The target is the anti-sigma factor antagonist of Marinactinospora thermotolerans: MHAPCAHDAPLLVPAPVEIDMDVADEFGRHLTEAIAAGPRRVIVDMTRTVFCDSSGISAIMAAFNRIHAGGPLLCLAAPHPRVRRVLTIVGLDLLMPVHADLDEALTG

The starting nanobody, numbered sequentially along its chain: QVQLQESGGGLVQAGGSLRLSCAASGSISGGYVVTWYRQAPGKQREWVATMLPLGLVEYASSVEGRFTLSRDNAKNTVYLQMNSLKPEDTAVYYCNLVGRGENYWGQGTQVTVSS

Here is the predicted structure of the unmutated complex.
């Protein structure tokens, strides 16, 4: 009957192809802005991301830790298998969900 | 199962230092994210610092440069070294450990910084 307008659509934040020192600050700012916009969920769309170093991990980590109680759920979607392995090795997947594909992230 | 107990809190004058400990009843080597939070009366719980299992650490801007998070796996203990303390640091401090399928909280330790 009704589209669930009461469901806030998740806010997608596209991640860079390579999340490194050159772009981590800008990417972190985009995450912070998305969180501040107040959606129920923020999805980092990593479908095009093939590289993420410690600068990228730190940017994501900082954005996550600044979310107050009652703030958005933050998750990562569709990282390249090499990137997913890095996220798992460093333990970032212990802080937030990492979904295998964007469809899983969108359905929550 | 791991149980956590914080200690090291107390009353200190502004500019002083305290070291908080979070002792785990079991091994914490490899695989836990360590986080410290604090909560002052009437305020929301505030994130202080987080360490990923491999040692990458992030601090809240309000404490960066003054606080140092560390882990001693041989003693199954996490430490928060707090230097240059300010009255604004007054709160109950909680440690939190997150592993795969595991989430542990301590009971908290009071830190009071007088001016």
């Amino acid at each position: 009957m009704h589209a669930p307008c009461a469901h806030d659509a998740p806010l997608l934040v596209p991640a860079p192809v390579e999340i490194d020192m050159d772009v981590a600050d800008e990417f972190g700012r985009h995450l912070t802005e998305a969180i501040a916009a107040g959606p129920r969920r923020v999805i980092v769309d990593m479908t095009r991301t093939v590289f993420c170093d410690s600068s990228g991990i730190s940017a994501i980590m900082a954005a996550f830790n600044r979310i107050h109680a009652g703030g958005p759920l933050l998750c990562l979607a569709a990282p390249h298998p090499r990137v997913r392995r890095v996220l798992t090795i460093v333990g970032l997947d212990l802080l937030m969900p990492v979904h295998a594909d964007l469809d899983e992230a969108l359905t929550g | 199962q791991v149980q956590l107990q914080e200690s090291g809190g107390g009353l200190v004058q502004a500019g002083g230092s305290l070291r908080l400990s979070c002792a785990a009843s079991g091994s914490i080597s490899g695989g836990y994210v360590v986080t410290w939070y604090r909560q002052a009366p009437g305020k929301q719980r505030e994130w202080v610092a987080t360490m990923l299992p491999l040692g990458l650490v992030e601090y809240a801007s309000s404490v960066e440069g003054r606080f140092t998070l560390s882990r001693d796996n041989a003693k199954n203990t996490v430490y928060l070294q707090m230097n240059s303390l300010k009255p604004e640091d007054t709160a109950v401090y909680y440690c939190n450990l997150v592993g795969r399928g595991e989430n542990y909280w301590g009971q908290g330790t009071q830190v009071t910084v007088s001016s």

Every structure and binding effect described here is a computed prediction, and none has been measured.

How would you rate L54W with G99V? Very harmful, most likely. In the starting design, Leu54 of CDR2 rests against the target's Ile89, and Gly99 of CDR3 grazes the target's Leu94. With both enlarged, no reliable pose emerges. Crowding is plausible, but either swap could be responsible.

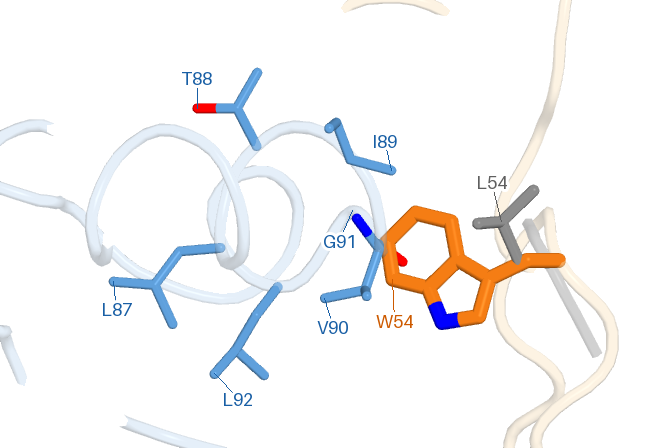
L54W laid onto the earlier design's pose near target Ile89 and Val90, with the old side chain gray, the new one orange and target residues blue. In every panel, a dashed line is a polar contact in that particular model; the description keeps to bonds found in a majority of the models.

What's the likely effect of P53M with E58V? A predicted gain in binding, making this the current lead. In CDR2, Pro53 meets only the target's Gly91. Methionine also reaches target Val90 and Leu94, and its backbone hydrogen-bonds to that of Val90. Unlike proline, it has a backbone NH to offer. Val58 gives up glutamate's hydrogen bond to target Ser58 but stays against target Met61. Both swaps plausibly suit this greasy surface, though their shares cannot be separated.

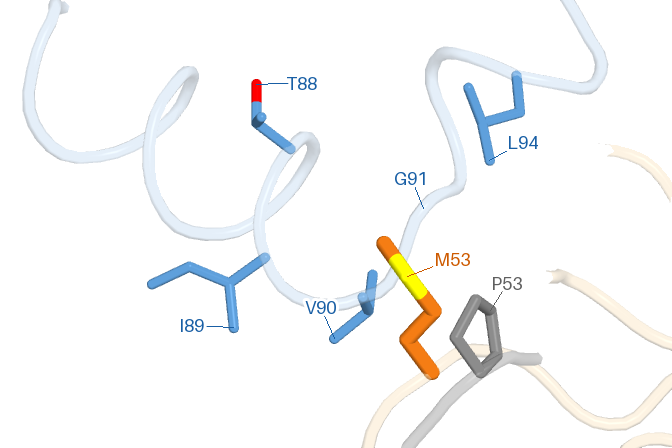
P53M beside target Val90, Gly91 and Leu94.

Do T50W and Y59N make the binder less sticky? Yes, it is predicted to be far less sticky. In CDR2 of the current lead, Thr50 lies against the target's Met61, and Tyr59 just brushes the target's Asn65. The new design has no dependable pose. Tryptophan may be too big for threonine's place, although losing the tyrosine ring could also matter.

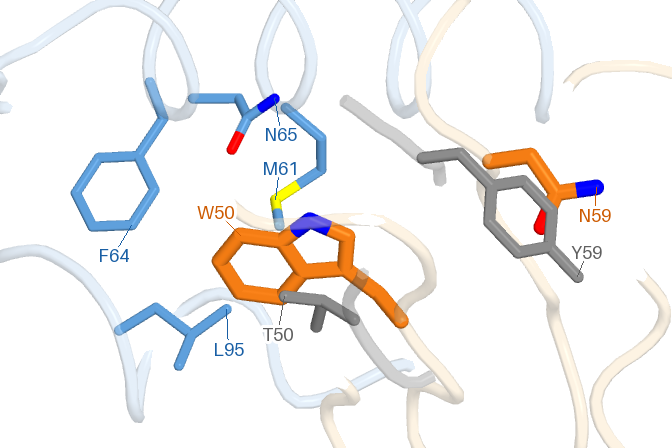
T50W and Y59N with target Met61, Phe64 and Asn65.

Where would you place G31R with R100P? Beneficial, most likely, and both swaps join the current lead. Arg100 in CDR3 forms a salt bridge with the target's Asp93. Proline gives that up while staying against target Leu94. Meanwhile CDR1 position 31, which hardly reaches Leu94 as glycine, now lies against it, takes over the salt bridge and hydrogen-bonds to the backbone of target Thr88. The positive charge seems better placed on this loop.

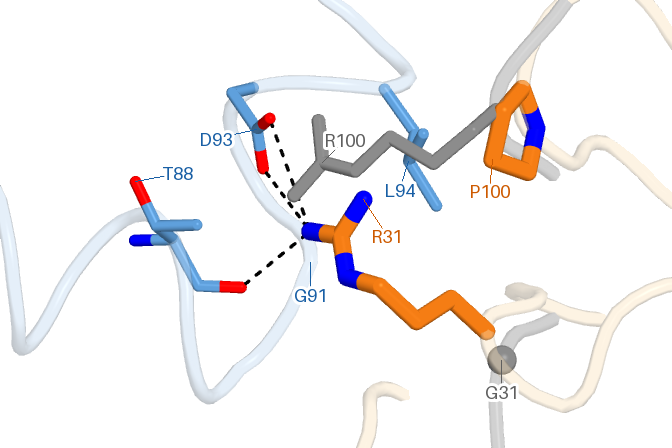
G31R and R100P with target Thr88, Asp93 and Leu94.

What should we expect from L52H with P100S? Likely a large loss in binding. Leu52 in CDR2 nestles against the target's Met61 and Val90, and Pro100 against the target's Leu94. Both swaps bring polar groups to nonpolar contacts, which may be why no convincing pose remains.

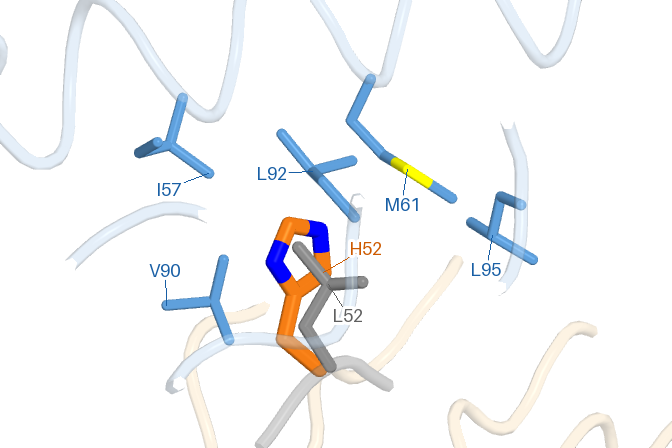
L52H among target Ile57, Met61, Val90 and Leu95.

With L56A and G99S, does the binder lose its grip? Yes, the predicted grip is far weaker, with no settled pose. Leu56 in CDR2 covers the target's Ile57, a reach that alanine probably lacks. Serine replaces a glycine that only skims target Leu94, so the shortened leucine is the easier suspect, though it is not tested alone.

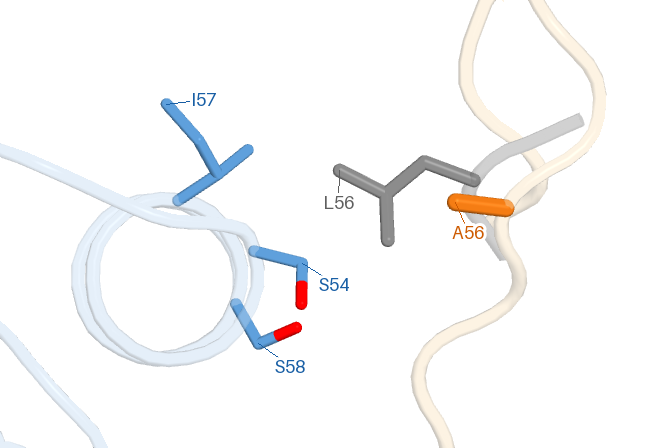
L56A near target Ser54, Ile57 and Ser58.

How do R31Q, L52A, L56P and G99T rate together? Strongly harmful, most likely. Glutamine lacks the charge that pairs Arg31 with the target's Asp93, and the two CDR2 swaps remove leucines covering target Ile57, Met61 and Val90. Threonine adds a branch near target Leu94. No trustworthy pose results, and the blame cannot be divided.

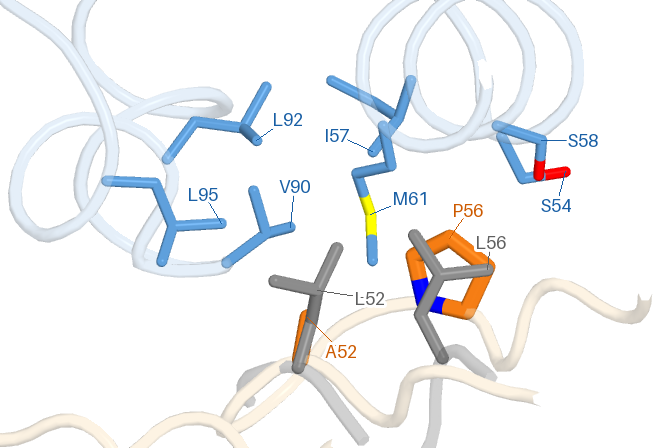
L52A and L56P with target Ile57, Met61 and Val90.

What comes of L52D, L54W, V58N and P100I? Likely a steep loss, again without a credible pose. Aspartate puts a charge where Leu52 meets the target's Met61 and Val90, and asparagine makes Val58's contact with Met61 polar. The other swaps add bulk beside target Ile89 and Leu94. Burying an unpartnered charge is usually costly, so L52D is a reasonable suspect.

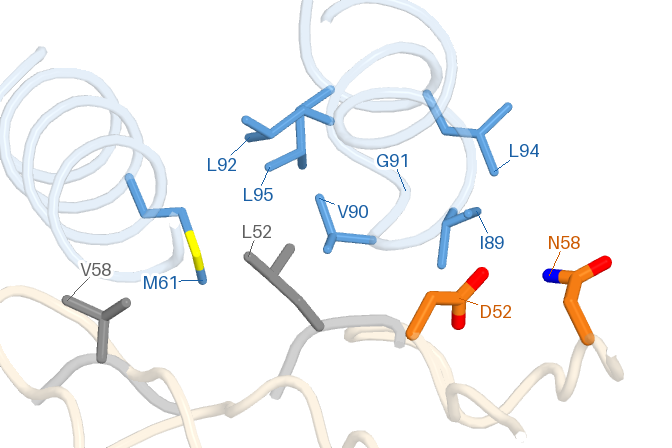
L52D and V58N with target Met61, Val90 and Leu95.

Is the binder less sticky with R31F, Y32W, L52W and P100V? Yes, much less, by prediction. Phenylalanine cannot replace Arg31's bonds to the target's Thr88 and Asp93, and tryptophan may overfill Leu52's space against target Met61 and Val90. Tyr32 and Pro100, both beside target Leu94, also grow. No reliable pose is found, so extra hydrophobic bulk does not help here.

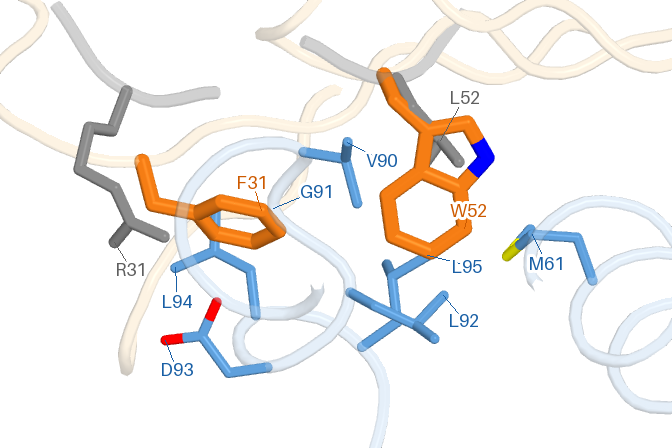
L52W and R31F laid onto the earlier design's pose, with target Met61, Val90, Asp93 and Leu94.

How would you judge R31W with L56F? Harmful, most likely. Trp31 makes no lasting contact, forfeiting arginine's hold on the target's Thr88, Asp93 and Leu94. Phe56 keeps target Ile57 and adds target Ser54, while the binder's Tyr32 settles against Leu94. These additions apparently fail to repay the lost polar bonds.

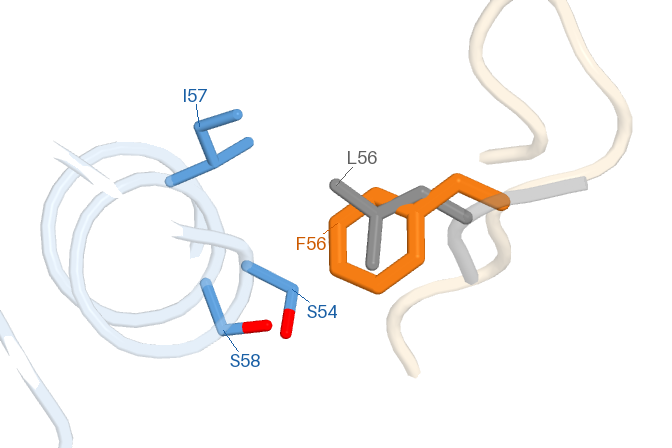
L56F beside target Ser54, Ile57 and Ser58.

What does T50V do on its own? It likely costs binding. Valine has nearly threonine's shape and still meets the target's Met61, but lacks the hydroxyl that here hydrogen-bonds to target Asn65. The binder's framework Trp47 picks up contacts with both, while its Leu52 slips off Met61 and its Val98 off target Leu95. The hydroxyl may help seat the interface, although its hydrogen bond does not appear in every model.

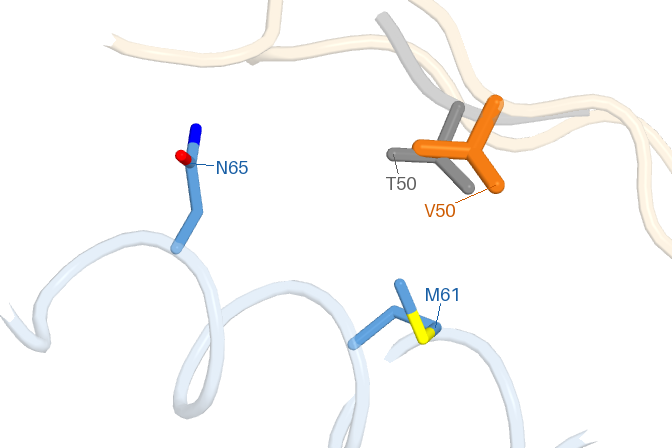
T50V with target Met61 and Asn65.

Do R31S and V58I loosen the binder's hold? Yes, the modelled hold is weaker. Ile58 meets the target's Ser58 and Met61 just as valine does. Ser31, short and uncharged, loses all of arginine's contacts, including the salt bridge to target Asp93. That is the likelier cause, and the binder's Met53 touching target Leu94 does not make up for it.

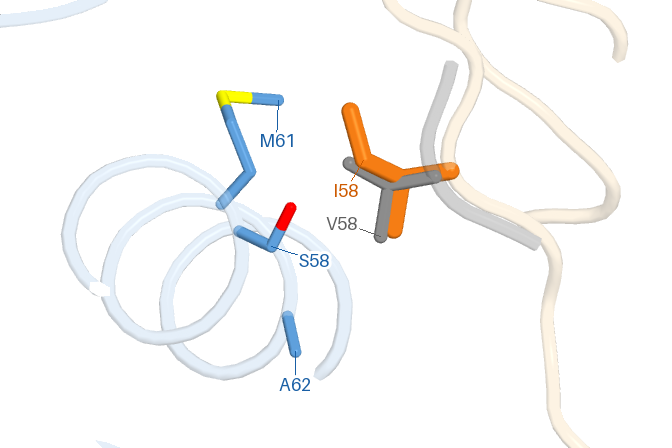
V58I near target Ser58, Met61 and Ala62.

What rating would you give Y32F with V98Y? Harmful, most likely. Position 32 grazes the target's Leu94 with either ring. Val98 in CDR3 sits snugly on target Leu94 and Leu95, whereas tyrosine scarcely meets them, and the binder's Val33 loses target Gly91. A compact side chain seems to fit position 98 better.

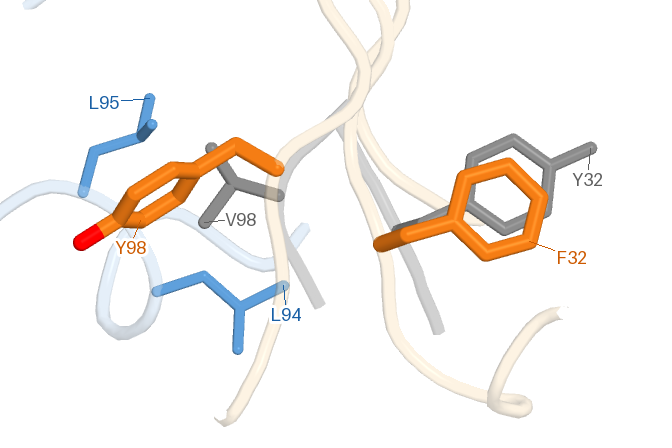
V98Y and Y32F with target Leu94 and Leu95.

What's the likely result of V33H with V58H? A large predicted loss. Val33 in CDR1 lies against the target's Gly91 and Leu95, and Val58 against the target's Ser58 and Met61. Histidine is larger and more polar, so it may suit neither site, and the design finds no dependable pose.

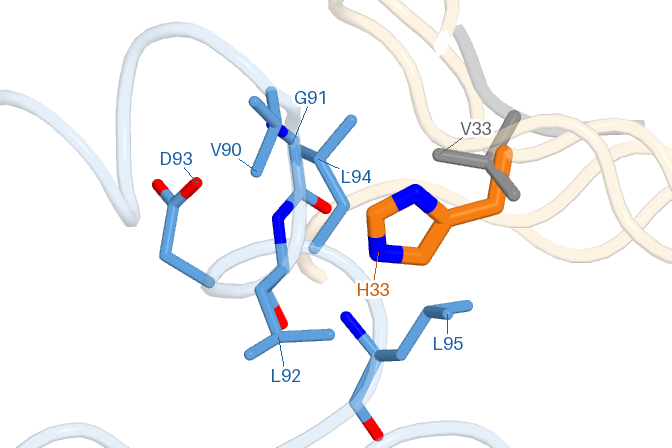
V33H laid onto the earlier design's pose, near target Gly91, Leu94 and Leu95.

Does the binder become less sticky with R31L and Y32F? Yes, far less, the prediction says. Leucine cannot make Arg31's bonds to the target's Thr88 and Asp93, and does not even keep target Leu94. Phe32 and the binder's Val98 also lose touch with Leu94. The loops appear to ease away without the arginine, though Y32F may contribute.

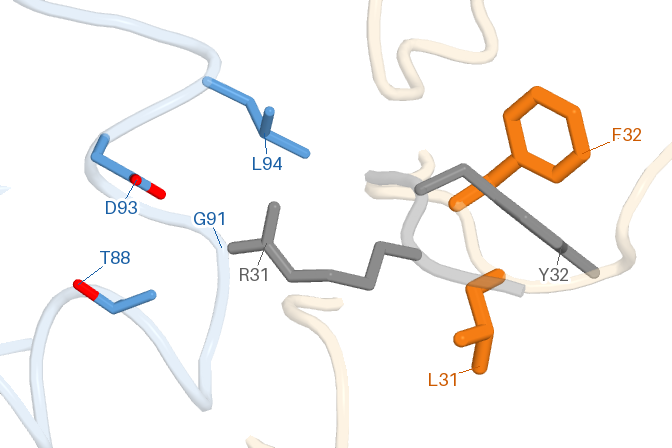
R31L and Y32F with target Thr88, Asp93 and Leu94.

How should we rate M53F with L56I? Harmful, most likely. Phe53 keeps methionine's contacts, including the backbone bond to the target's Val90, and adds target Gly91 and Leu94. Ile56 keeps target Ile57 and adds Val90. Yet the binder's unchanged Arg31 loses its hold on target Thr88, Asp93 and Leu94. Perhaps the ring displaces it, so that added packing costs a more valuable interaction.

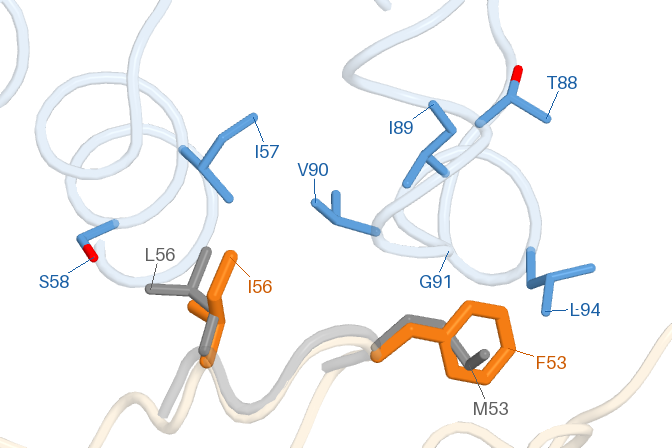
M53F and L56I with target Ile57, Val90, Gly91 and Leu94.

What would you expect of Y32Q alone? Likely a gain in binding, and it enters the current lead. Tyrosine and glutamine both only brush the target's Leu94 from CDR1, so the contacts do not explain the improvement.

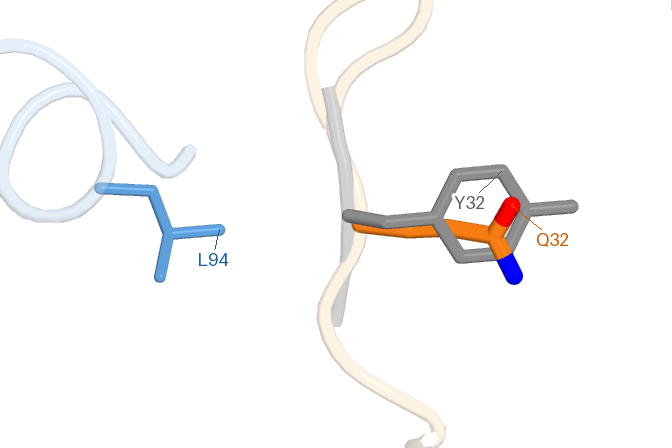
Y32Q beside target Leu94.

Do Q32Y, V57P, G99Q and N103S leave the binder less sticky? No, it is predicted to be stickier, and this becomes the current lead. The restored Tyr32 and the new Gln99 merely graze the target's Leu94, like their predecessors. Position 57 in CDR2 and position 103 in CDR3 make no steady contact before or after, while the binder's Met53 gains target Gly91. Proline might stiffen CDR2, but no one swap can take the credit. Evidently position 99 need not be glycine.

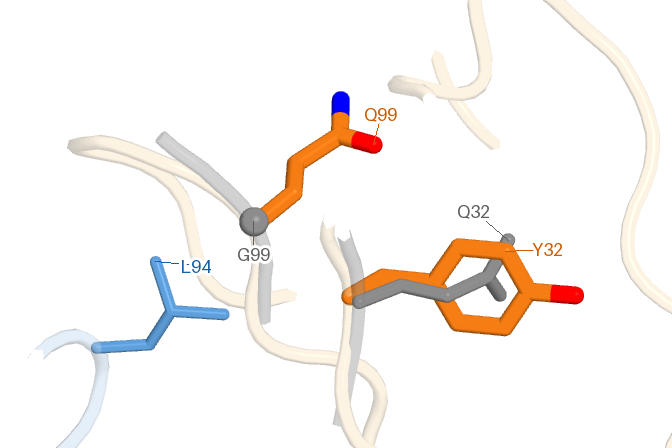
Q32Y and G99Q with target Leu94.

What is your rating for Y32V with P100G? Neutral, most likely, so the current lead stays. Val32 skims the target's Leu94 as tyrosine does. Gly100 loses most of proline's contact with that leucine, but the binder's Val33 now rests against it, which may compensate.

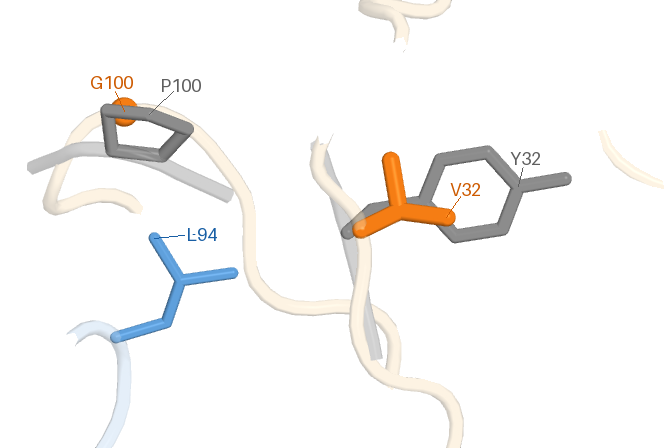
P100G and Y32V with target Leu94.

The best design overall carries G31R, P53M, V57P, E58V, G99Q, R100P and N103S. It has a confidently modelled interface and is predicted to bind far better than the starting nanobody: QVQLQESGGGLVQAGGSLRLSCAASGSISGRYVVTWYRQAPGKQREWVATMLMLGLPVYASSVEGRFTLSRDNAKNTVYLQMNSLKPEDTAVYYCNLVQPGESYWGQGTQVTVSS

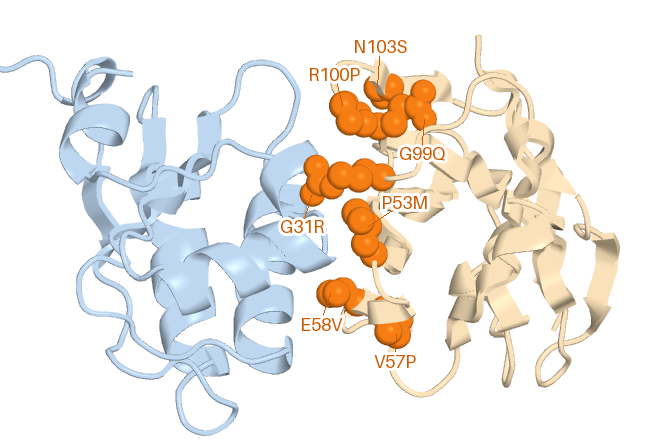
The whole final complex, with the target pale blue, the binder pale orange and side chains that differ from the start as orange spheres.

So what does this target want from a binder? The predictions favor moderately sized nonpolar side chains over its largely helical, hydrophobic face. In CDR2, Leu52 covers target Met61 and Val90, Leu54 meets target Ile89, Leu56 spans target Ile57 and Val90, and Val58 rests on target Ser58 and Met61. The binder's Met53 lies along target Val90 and Gly91 and supplies a backbone hydrogen bond. Its Val33, Val98 and Pro100 cover the target's Leu94 and Leu95 between them, while its Trp47 leans on target Ala62 and Asn65.

They also favor threonine at binder position 50, against target Met61, and arginine at position 31, whose long, charged side chain reaches target Asp93 and the Thr88 backbone. Every design that replaces or dislodges that arginine is predicted to bind worse. Binder positions 32, 99 and 100 each accept more than one residue.

The predictions discourage replacing the binder's Leu52, putting large rings at its positions 50, 54 or 98, bringing polar groups to its positions 33 and 58, and gaining packing at Arg31's expense. Most of these warnings come from combined swaps, so they are firmer as a pattern than for any single residue.